Student: The target is small ribosomal subunit protein bS6c from Florideophyceae: MNLNQYEIIYILKPDVTEAVNLELVNSYKSLLKKNGGQNIVVQHRGRRHLSYNISQYYDGIYVQVNYESNGSLVGIIEKSMRFNENILRYLTVKKS

The starting nanobody, numbered sequentially, is: EVQLVESGGGLVQAGGSLRLSCVASGIKIDDMAVAWYRQPPGNERDWVATITPFSISYADSVKGRFTVSRDNAKNTLYLQMNSLEPEDTATYYCWDAFDKIWGQGTLVTVSS

The predicted pose of the binder on its target:
Amino acid sequence: MNLNQYEIIYILKPDVTEAVNLELVNSYKSLLKKNGGQNIVVQHRGRRHLSYNISQYYDGIYVQVNYESNGSLVGIIEKSMRFNENILRYLTVKKS
Amino acid sequence: EVQLVESGGGLVQAGGSLRLSCVASGIKIDDMAVAWYRQPPGNERDWVATITPFSISYADSVKGRFTVSRDNAKNTLYLQMNSLEPEDTATYYCWDAFDKIWGQGTLVTVSS
Repeated sequence: MNLNQYEIIYILKPDVTEAVNLELVNSYKSLLKKNGGQNIVVQHRGRRHLSYNISQYYDGIYVQVNYESNGSLVGIIEKSMRFNENILRYLTVKKS
Repeated sequence: EVQLVESGGGLVQAGGSLRLSCVASGIKIDDMAVAWYRQPPGNERDWVATITPFSISYADSVKGRFTVSRDNAKNTLYLQMNSLEPEDTATYYCWDAFDKIWGQGTLVTVSS
């Protein structure tokens, strides 16, 4: 089975606490693993100024997640992120 | 509203070079995650390259020949294409991963 590499970047509201951030990371890692995601790597990219404000926010907390999957998982994880009130923006790009 | 406009396509001989541009409006490219895709005549759209704030990646078929870059002052992303081959003939599209918006495309024809 050929796996593709994907990269998620999601941006949290700047007032999200470290505890909530960690809970979200653990939740998304679990969702990815449950649905066949492999080689999951999370990198916290920290608070960054947004070049294009989102709603009323000019800053956001960036989290990068890399994983491998056969492709069907992108819709599942992005649906979960779309409904999370703490997430300002998210995207997935193909890496391989 | 966010718009992407590709340009720079044209006819070029095999072995030649061409630089494509993707000009963004309605969003600043500093935070953009953009992918380049290409659609050969009569075929499906193929992934070419991706640039994000944290990484750049390329399809195996273009590694070492194509380079993605950005110019924040001009709000423009570039695809530098070197050592072009006839199989690189396609309409090239940029795609904004945040807003899920495609550009209109620019045609590249590589003659032998």

Where do they meet?

Tutor: On target strands bearing hydrophobic Ile9, Ile11, Leu91 and Val93 among charged Glu7, Arg45, Arg48, Arg89 and Lys95, and on a loop carrying Ser51 and Tyr52. Every structure and binding outcome here is computed, not measured. Each variant is compared with the reference, the best design so far.

Student: In the binder, CDR1 Asp30 hydrogen-bonds to target Ser51, while CDR2 Thr52 bonds to target Glu7 and packs against Ile9. Does D30L+T52K favour binding?

Tutor: It strongly disfavours predicted binding, and no reliable pose emerges. Leucine cannot make aspartate's hydrogen bond and lysine is much longer than threonine, so either could be responsible.

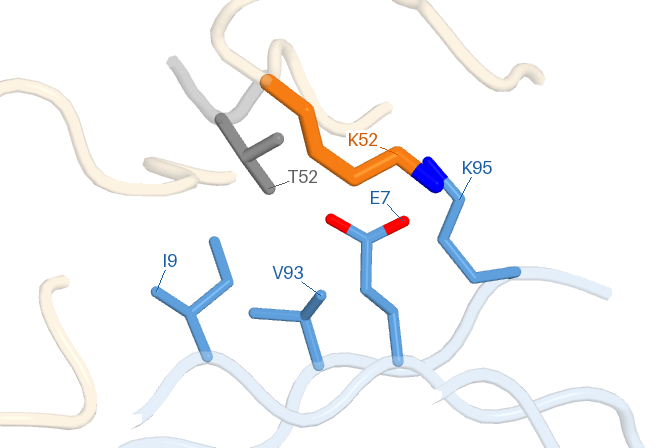
T52K overlaid on the earlier pose near target Glu7 and Ile9, with the old side chain gray, the new orange and target residues blue. The close-ups each come from a single predicted structure, whose polar contacts are dashed; the description keeps to bonds found in a majority of the models.

Student: CDR1 Gly26 bonds through its backbone to target Tyr52, and CDR2 Phe54 lies against target Ile9, Arg45, Arg48, Tyr62 and Gln64. Would I regret ordering G26Y+F54H?

Tutor: Probably; predicted binding gets much worse, with no dependable pose. Histidine may be too polar for that patch, or the loop may need glycine's flexibility.

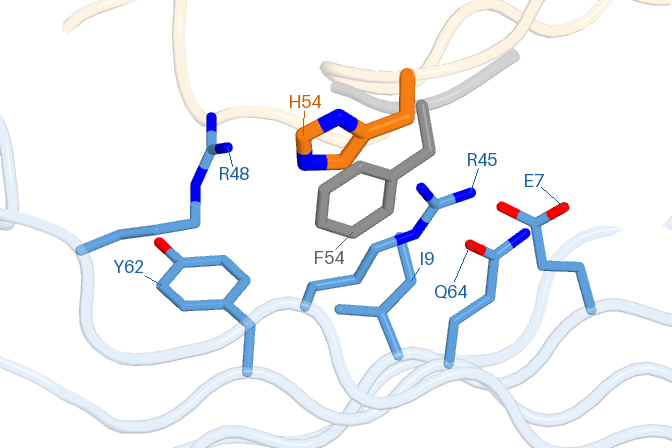
F54H overlaid on the earlier pose near target Ile9, Arg45 and Tyr62.

Student: CDR3 Ala97 rests on target Leu91. Does A97L gain or lose affinity?

Tutor: It gains predicted affinity and becomes the reference. Leu97 only grazes target Leu91, Thr92 and Val93, but binder Phe98 now also reaches target Ile9 and Tyr90. Binder Ala33 and Trp47 lose contacts, so the benefit may come from the interface resettling.

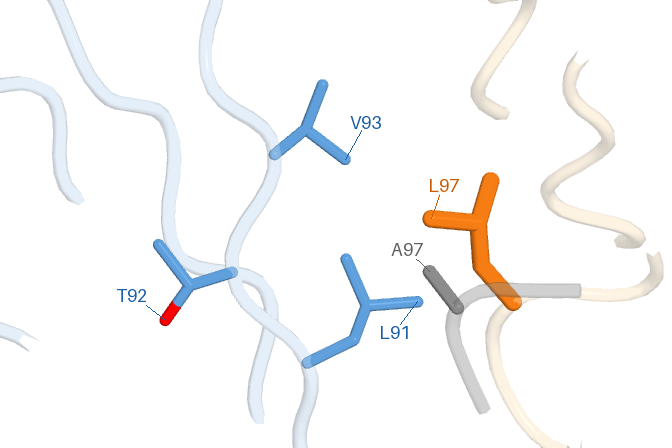
A97L beside target Leu91, Thr92 and Val93.

Student: Is T52K alone, replacing the threonine that meets target Glu7 and Ile9, stronger or weaker?

Tutor: Far weaker in prediction, without a credible pose. Lysine could in principle pair with glutamate, but this spot probably has room only for something short.

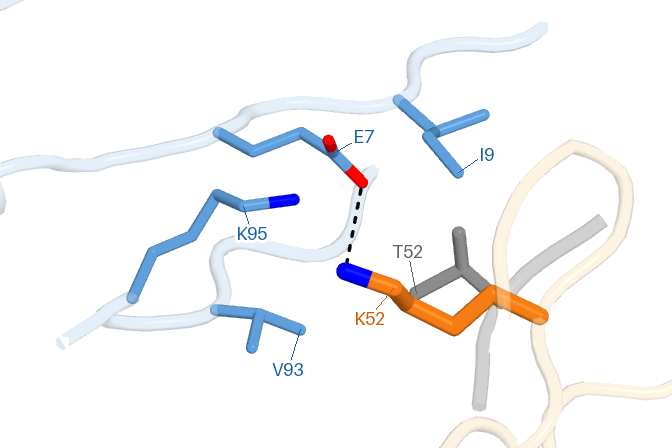
T52K near target Glu7, Ile9 and Lys95.

Student: CDR2 Ser55 hydrogen-bonds to target Glu7 and Lys95, and binder Leu97 grazes target Leu91. Claim: S55K+L97K is a better binder. Agree?

Tutor: Disagree; it is predicted to bind far worse, and its placement is uncertain. One new positive charge may face target Lys95 and the other a hydrophobic surface, but their effects can't be separated.

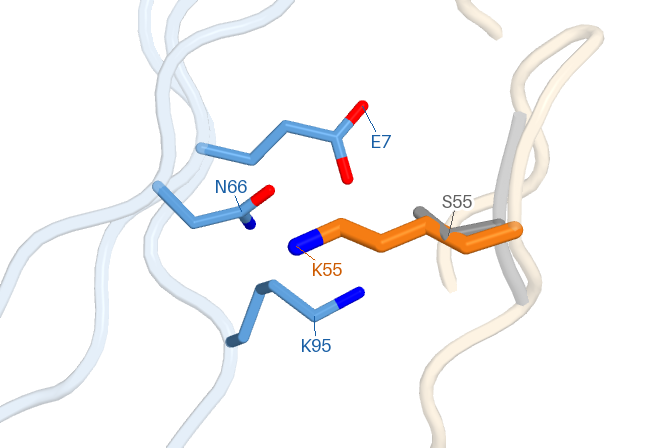
S55K overlaid on the earlier pose near target Glu7 and Lys95.

Student: Would you expect S55P, at that same hydrogen-bonding serine, to help engagement?

Tutor: No, it should hinder it badly, and no firm pose appears. Proline removes the hydroxyl and constrains the backbone, and either could upset CDR2.

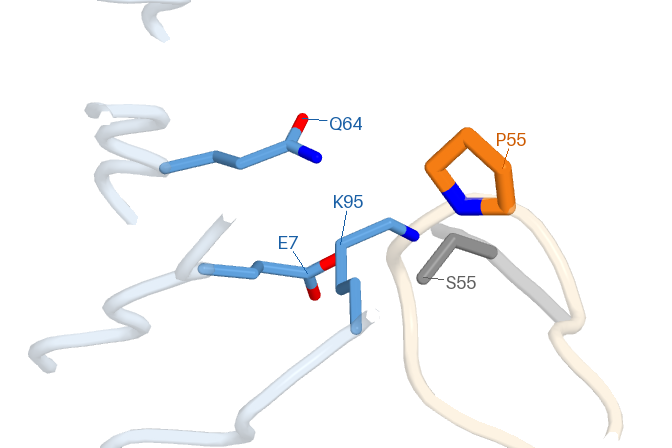
S55P overlaid on the earlier pose near target Glu7, Gln64 and Lys95.

Student: CDR2 Pro53 just brushes target Ile9 and Arg48. Comment on whether P53L favours binding.

Tutor: It disfavours predicted binding. Leu53 gains packing against target Tyr62, so contacts don't explain the loss; perhaps proline holds the loop in shape.

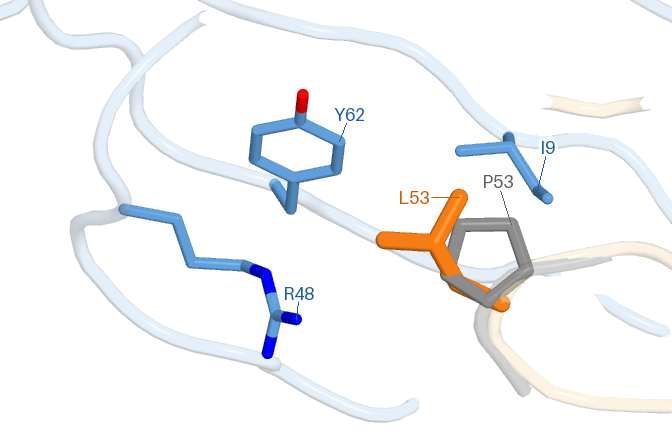
P53L near target Ile9, Arg48 and Tyr62.

Student: CDR1 Asp31 forms a salt bridge with target Arg48, CDR2 Thr50 touches target Val93, and binder Phe54 covers the patch around target Ile9. Would I regret D31N+T50V+F54L?

Tutor: Probably; predicted binding falls steeply, leaving no trustworthy pose. A charge, a hydroxyl and an aromatic ring vanish together, so the cause is unresolved.

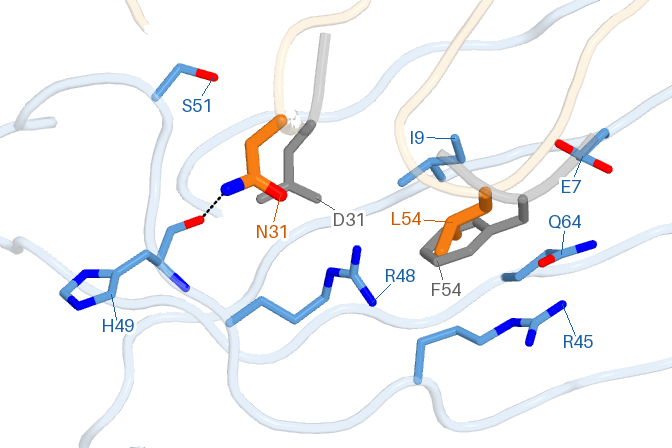
F54L and D31N near target Ile9, Arg45, Arg48 and Ser51.

Student: CDR1 Lys28 bonds through its backbone to target Ser51. Binder Phe54 sits on its patch, and CDR3 Phe98 contacts target Ile9, Ile11, Arg89, Tyr90 and Leu91. Does K28R+F54W+F98Y gain or lose affinity?

Tutor: It loses heavily in prediction, with no convincing pose. Each swap keeps its chemical class, but the added bulk or a buried hydroxyl may not fit.

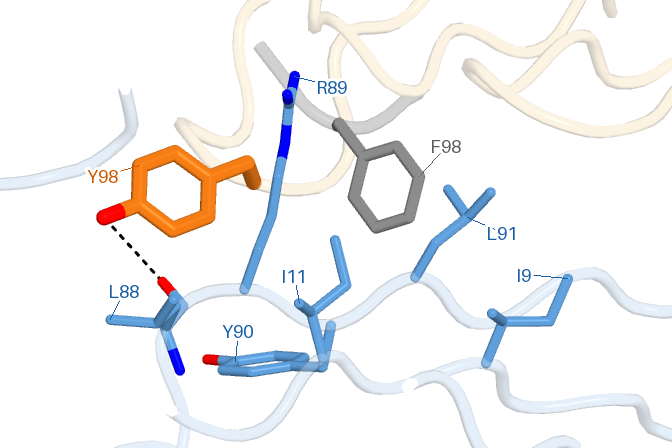
F98Y near target Ile9, Ile11, Arg89 and Leu91.

Student: CDR2 Ser57 scarcely reaches target Lys95, while binder Phe98 has that broad contact and a backbone bond to target Arg89. Is S57N+F98W stronger or weaker?

Tutor: Stronger, as modelled, and it becomes the reference. Asn57 packs against target Lys95, although binder Ser55 loses its bond there. Trp98 keeps all the phenylalanine's partners and may cover them more fully, but either swap could supply the gain.

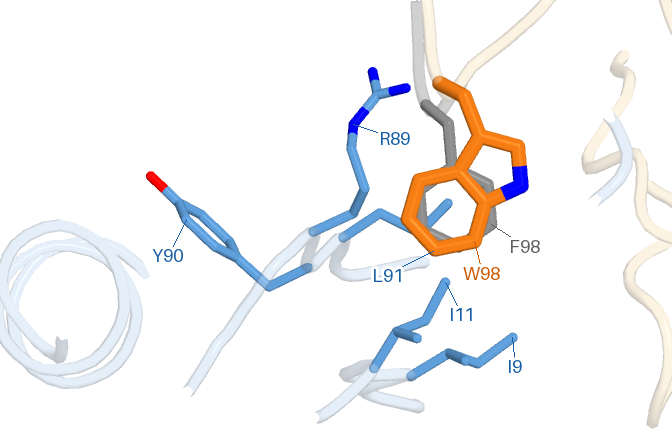
F98W against target Ile9, Ile11, Arg89, Tyr90 and Leu91.

Student: Binder Asp31 pairs with target Arg48, binder Phe54 touches target Ile9, Arg45, Tyr62 and Gln64, and binder Asn57 meets target Lys95. Claim: D31E+F54Y+N57R binds better.

Tutor: Disagree; it is predicted to bind worse. Glu31 bonds to target Ser51 instead of Arg48, Tyr54 loses target Tyr62, and Arg57 bonds to the backbone of target Lys94 and Lys95. The new bonds may not repay the lost contacts.

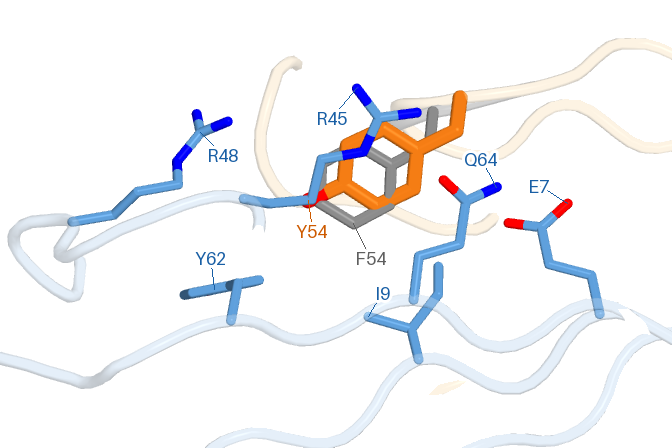
F54Y near target Ile9, Arg45, Tyr62 and Gln64.

Student: Starting from that same salt bridge and aromatic contact, would you expect D31N+F54Y to help?

Tutor: No, predicted engagement is about unchanged, so the reference stays. Asn31 and Tyr54 both hydrogen-bond to target Arg48, and Asn31 also reaches target His49 and Tyr62. These contacts plausibly compensate for the salt bridge.

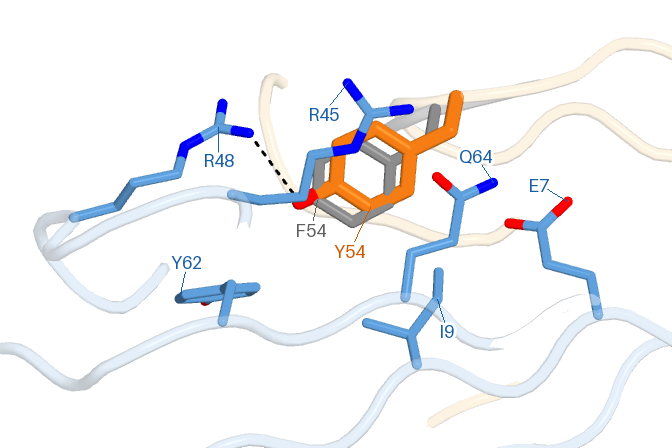
F54Y near target Ile9, Arg45, Arg48 and Gln64.

Student: Does F54I alone, removing the ring from target Ile9, Arg45, Tyr62 and Gln64, favour binding?

Tutor: It sharply disfavours predicted binding. Ile54 still reaches much of the patch, but the pose shifts, breaking binder Asp31's salt bridge and binder Thr52's bond to target Glu7. A flat ring seems to seat the binder in a way that a branched side chain doesn't.

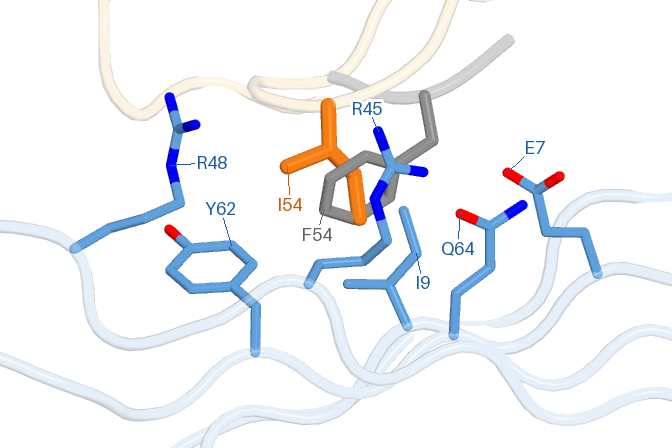
F54I near target Ile9, Arg45, Arg48 and Tyr62.

Student: Binder Lys28 now only skims target Ser51, and binder Ser55 bonds to target Glu7. Would I regret K28H+S55W?

Tutor: Probably; predicted binding gets worse. His28 makes no lasting contact. Trp55 still bonds to Glu7 and spreads onto the patch Phe54 uses in the reference, while the pose shifts and binder Thr52 loses its contacts. The bulky ring may push CDR2 out of register.

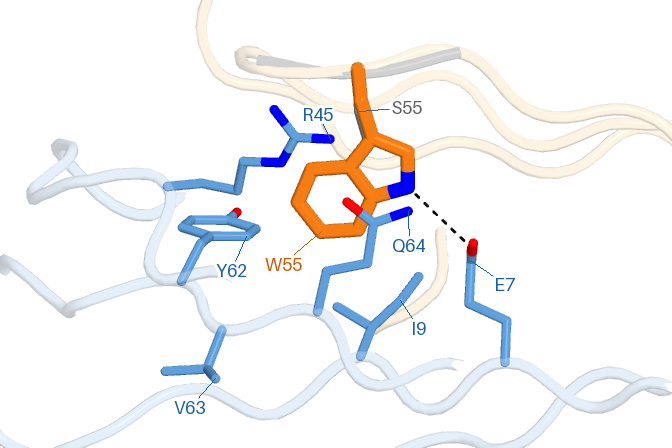
S55W near target Glu7, Ile9, Arg45 and Tyr62, with the old binder overlaid on the new pose.

Student: CDR1 Ile27 lies against target Ser51 and Tyr52, while CDR1 Ile29 and CDR2 Ile56 have no stable target contact. Does I27R+I29V+I56R gain or lose affinity?

Tutor: It gains predicted affinity and becomes the reference. Arg27 keeps the Tyr52 contact but approaches the like-charged target Arg89, and Val29 and Arg56 remain off the interface. Binder Leu97 now packs against target Leu91, but the contacts don't really explain the gain.

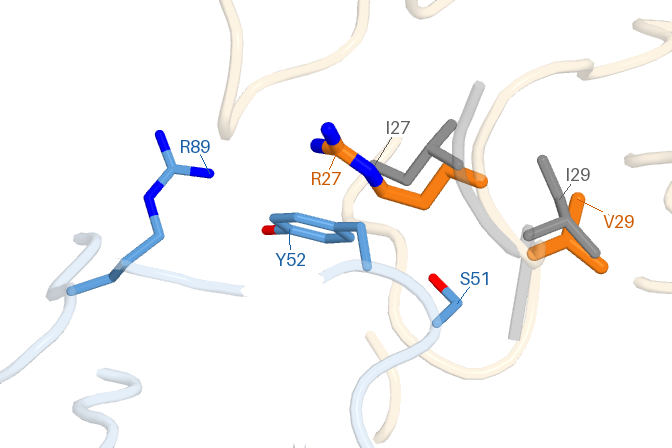
I27R and I29V near target Ser51, Tyr52 and Arg89.

Student: Binder Lys28 now rests against target Ser51. Is K28T stronger or weaker?

Tutor: Neither; it is predicted to be about on par and isn't kept. Thr28 retains the contact and adds a backbone hydrogen bond, while binder Leu97 loses its packing on target Leu91. Lysine's charge looks dispensable here.

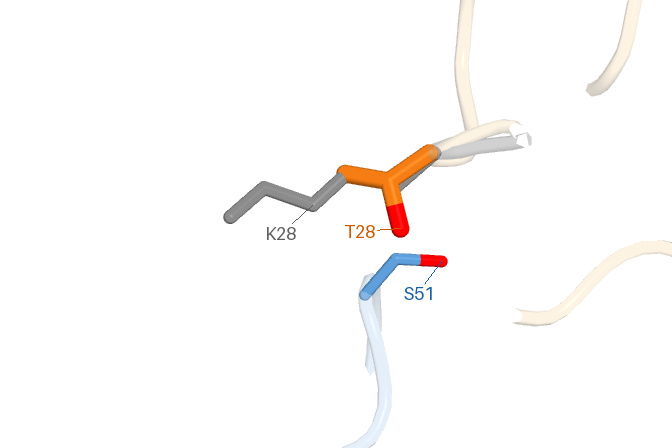
K28T beside target Ser51.

Student: Binder Arg27 touches target Tyr52, and binder Trp98 spans target Ile9, Ile11 and Arg89 through Leu91. Claim: R27L+W98V binds better.

Tutor: Disagree; predicted binding is far worse, with no settled pose. Position 27 accommodated hydrophobic isoleucine earlier, so I suspect valine is too small to replace tryptophan, though that swap isn't isolated.

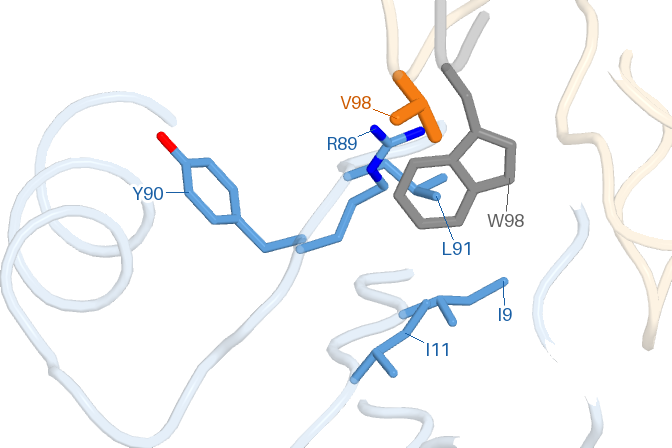
W98V near target Ile9, Ile11, Arg89 and Leu91.

Student: With binder Phe54 on its usual patch and binder Ser55 bonded to target Glu7, would you expect F54Y+S55D to help?

Tutor: No, it should hinder engagement greatly. Tyr54 loses target Tyr62, and Asp55 forms a salt bridge with target Lys95 but sits close to negative Glu7. Since tyrosine was tolerated alongside D31N, that repulsion is the likelier cause.

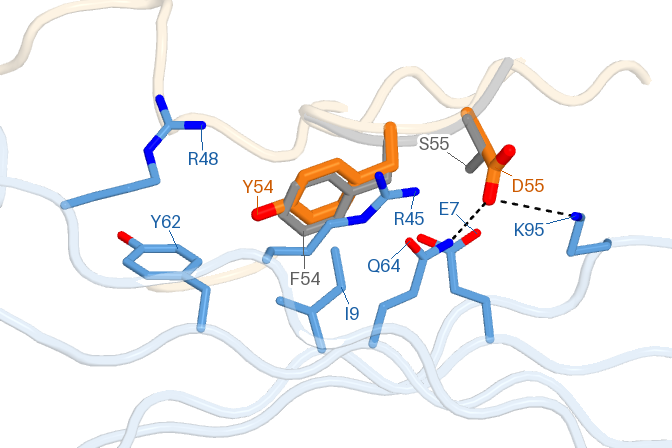
F54Y and S55D near target Glu7, Ile9, Arg45 and Lys95.

Student: Binder Asp31 pairs with target Arg48, and binder Pro53 lightly touches target Ile9 and Arg48. Does D31S+P53G favour binding?

Tutor: It strongly disfavours predicted binding. Ser31 touches target Ser51 but loses Arg48, and Gly53 has no consistent contact. The missing salt bridge and a looser CDR2 may both contribute.

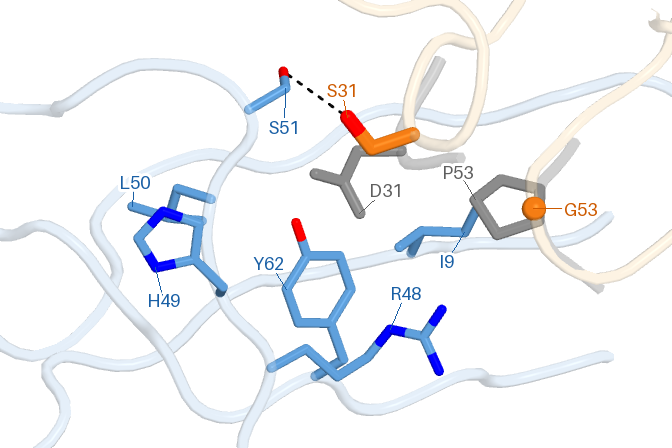
D31S and P53G near target Ile9, Arg48 and Ser51.

Student: Which design comes out best?

Tutor: The one carrying I27R+I29V+I56R+S57N+A97L+F98W. It is predicted to bind far better than the start, with moderate confidence in the interface: EVQLVESGGGLVQAGGSLRLSCVASGRKVDDMAVAWYRQPPGNERDWVATITPFSRNYADSVKGRFTVSRDNAKNTLYLQMNSLEPEDTATYYCWDLWDKIWGQGTLVTVSS

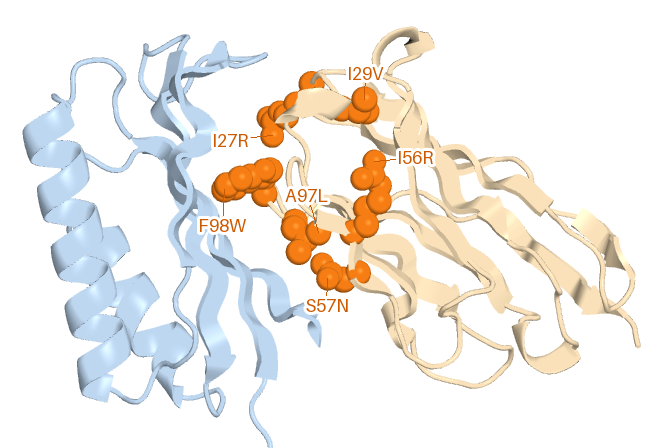
The final complex, target pale blue and binder pale orange, with side chains that differ from the start as orange spheres.

Student: So what does this target want?

Tutor: The predictions favour two aromatic anchors on the binder: phenylalanine at 54, against target Ile9, Arg45, Tyr62 and Gln64, and tryptophan at 98, across target Ile9, Ile11 and Arg89 through Leu91. Leucine beats alanine at 97, near target Leu91.

Around these, they favour short hydroxyl-bearing residues, binder Thr52 and Ser55, facing target Glu7, with binder Pro53 preserved. Binder Asp31 and Asp99 pair with target Arg48 and Arg89, although asparagine at 31 is tolerated together with tyrosine at 54. Binder position 28 accepts lysine or threonine.

They argue against lysine at 52, leucine at 53, isoleucine at 54 and proline at 55. Less certainly, because those swaps came with others, avoid charge or bulk at 55 and a small side chain at 98.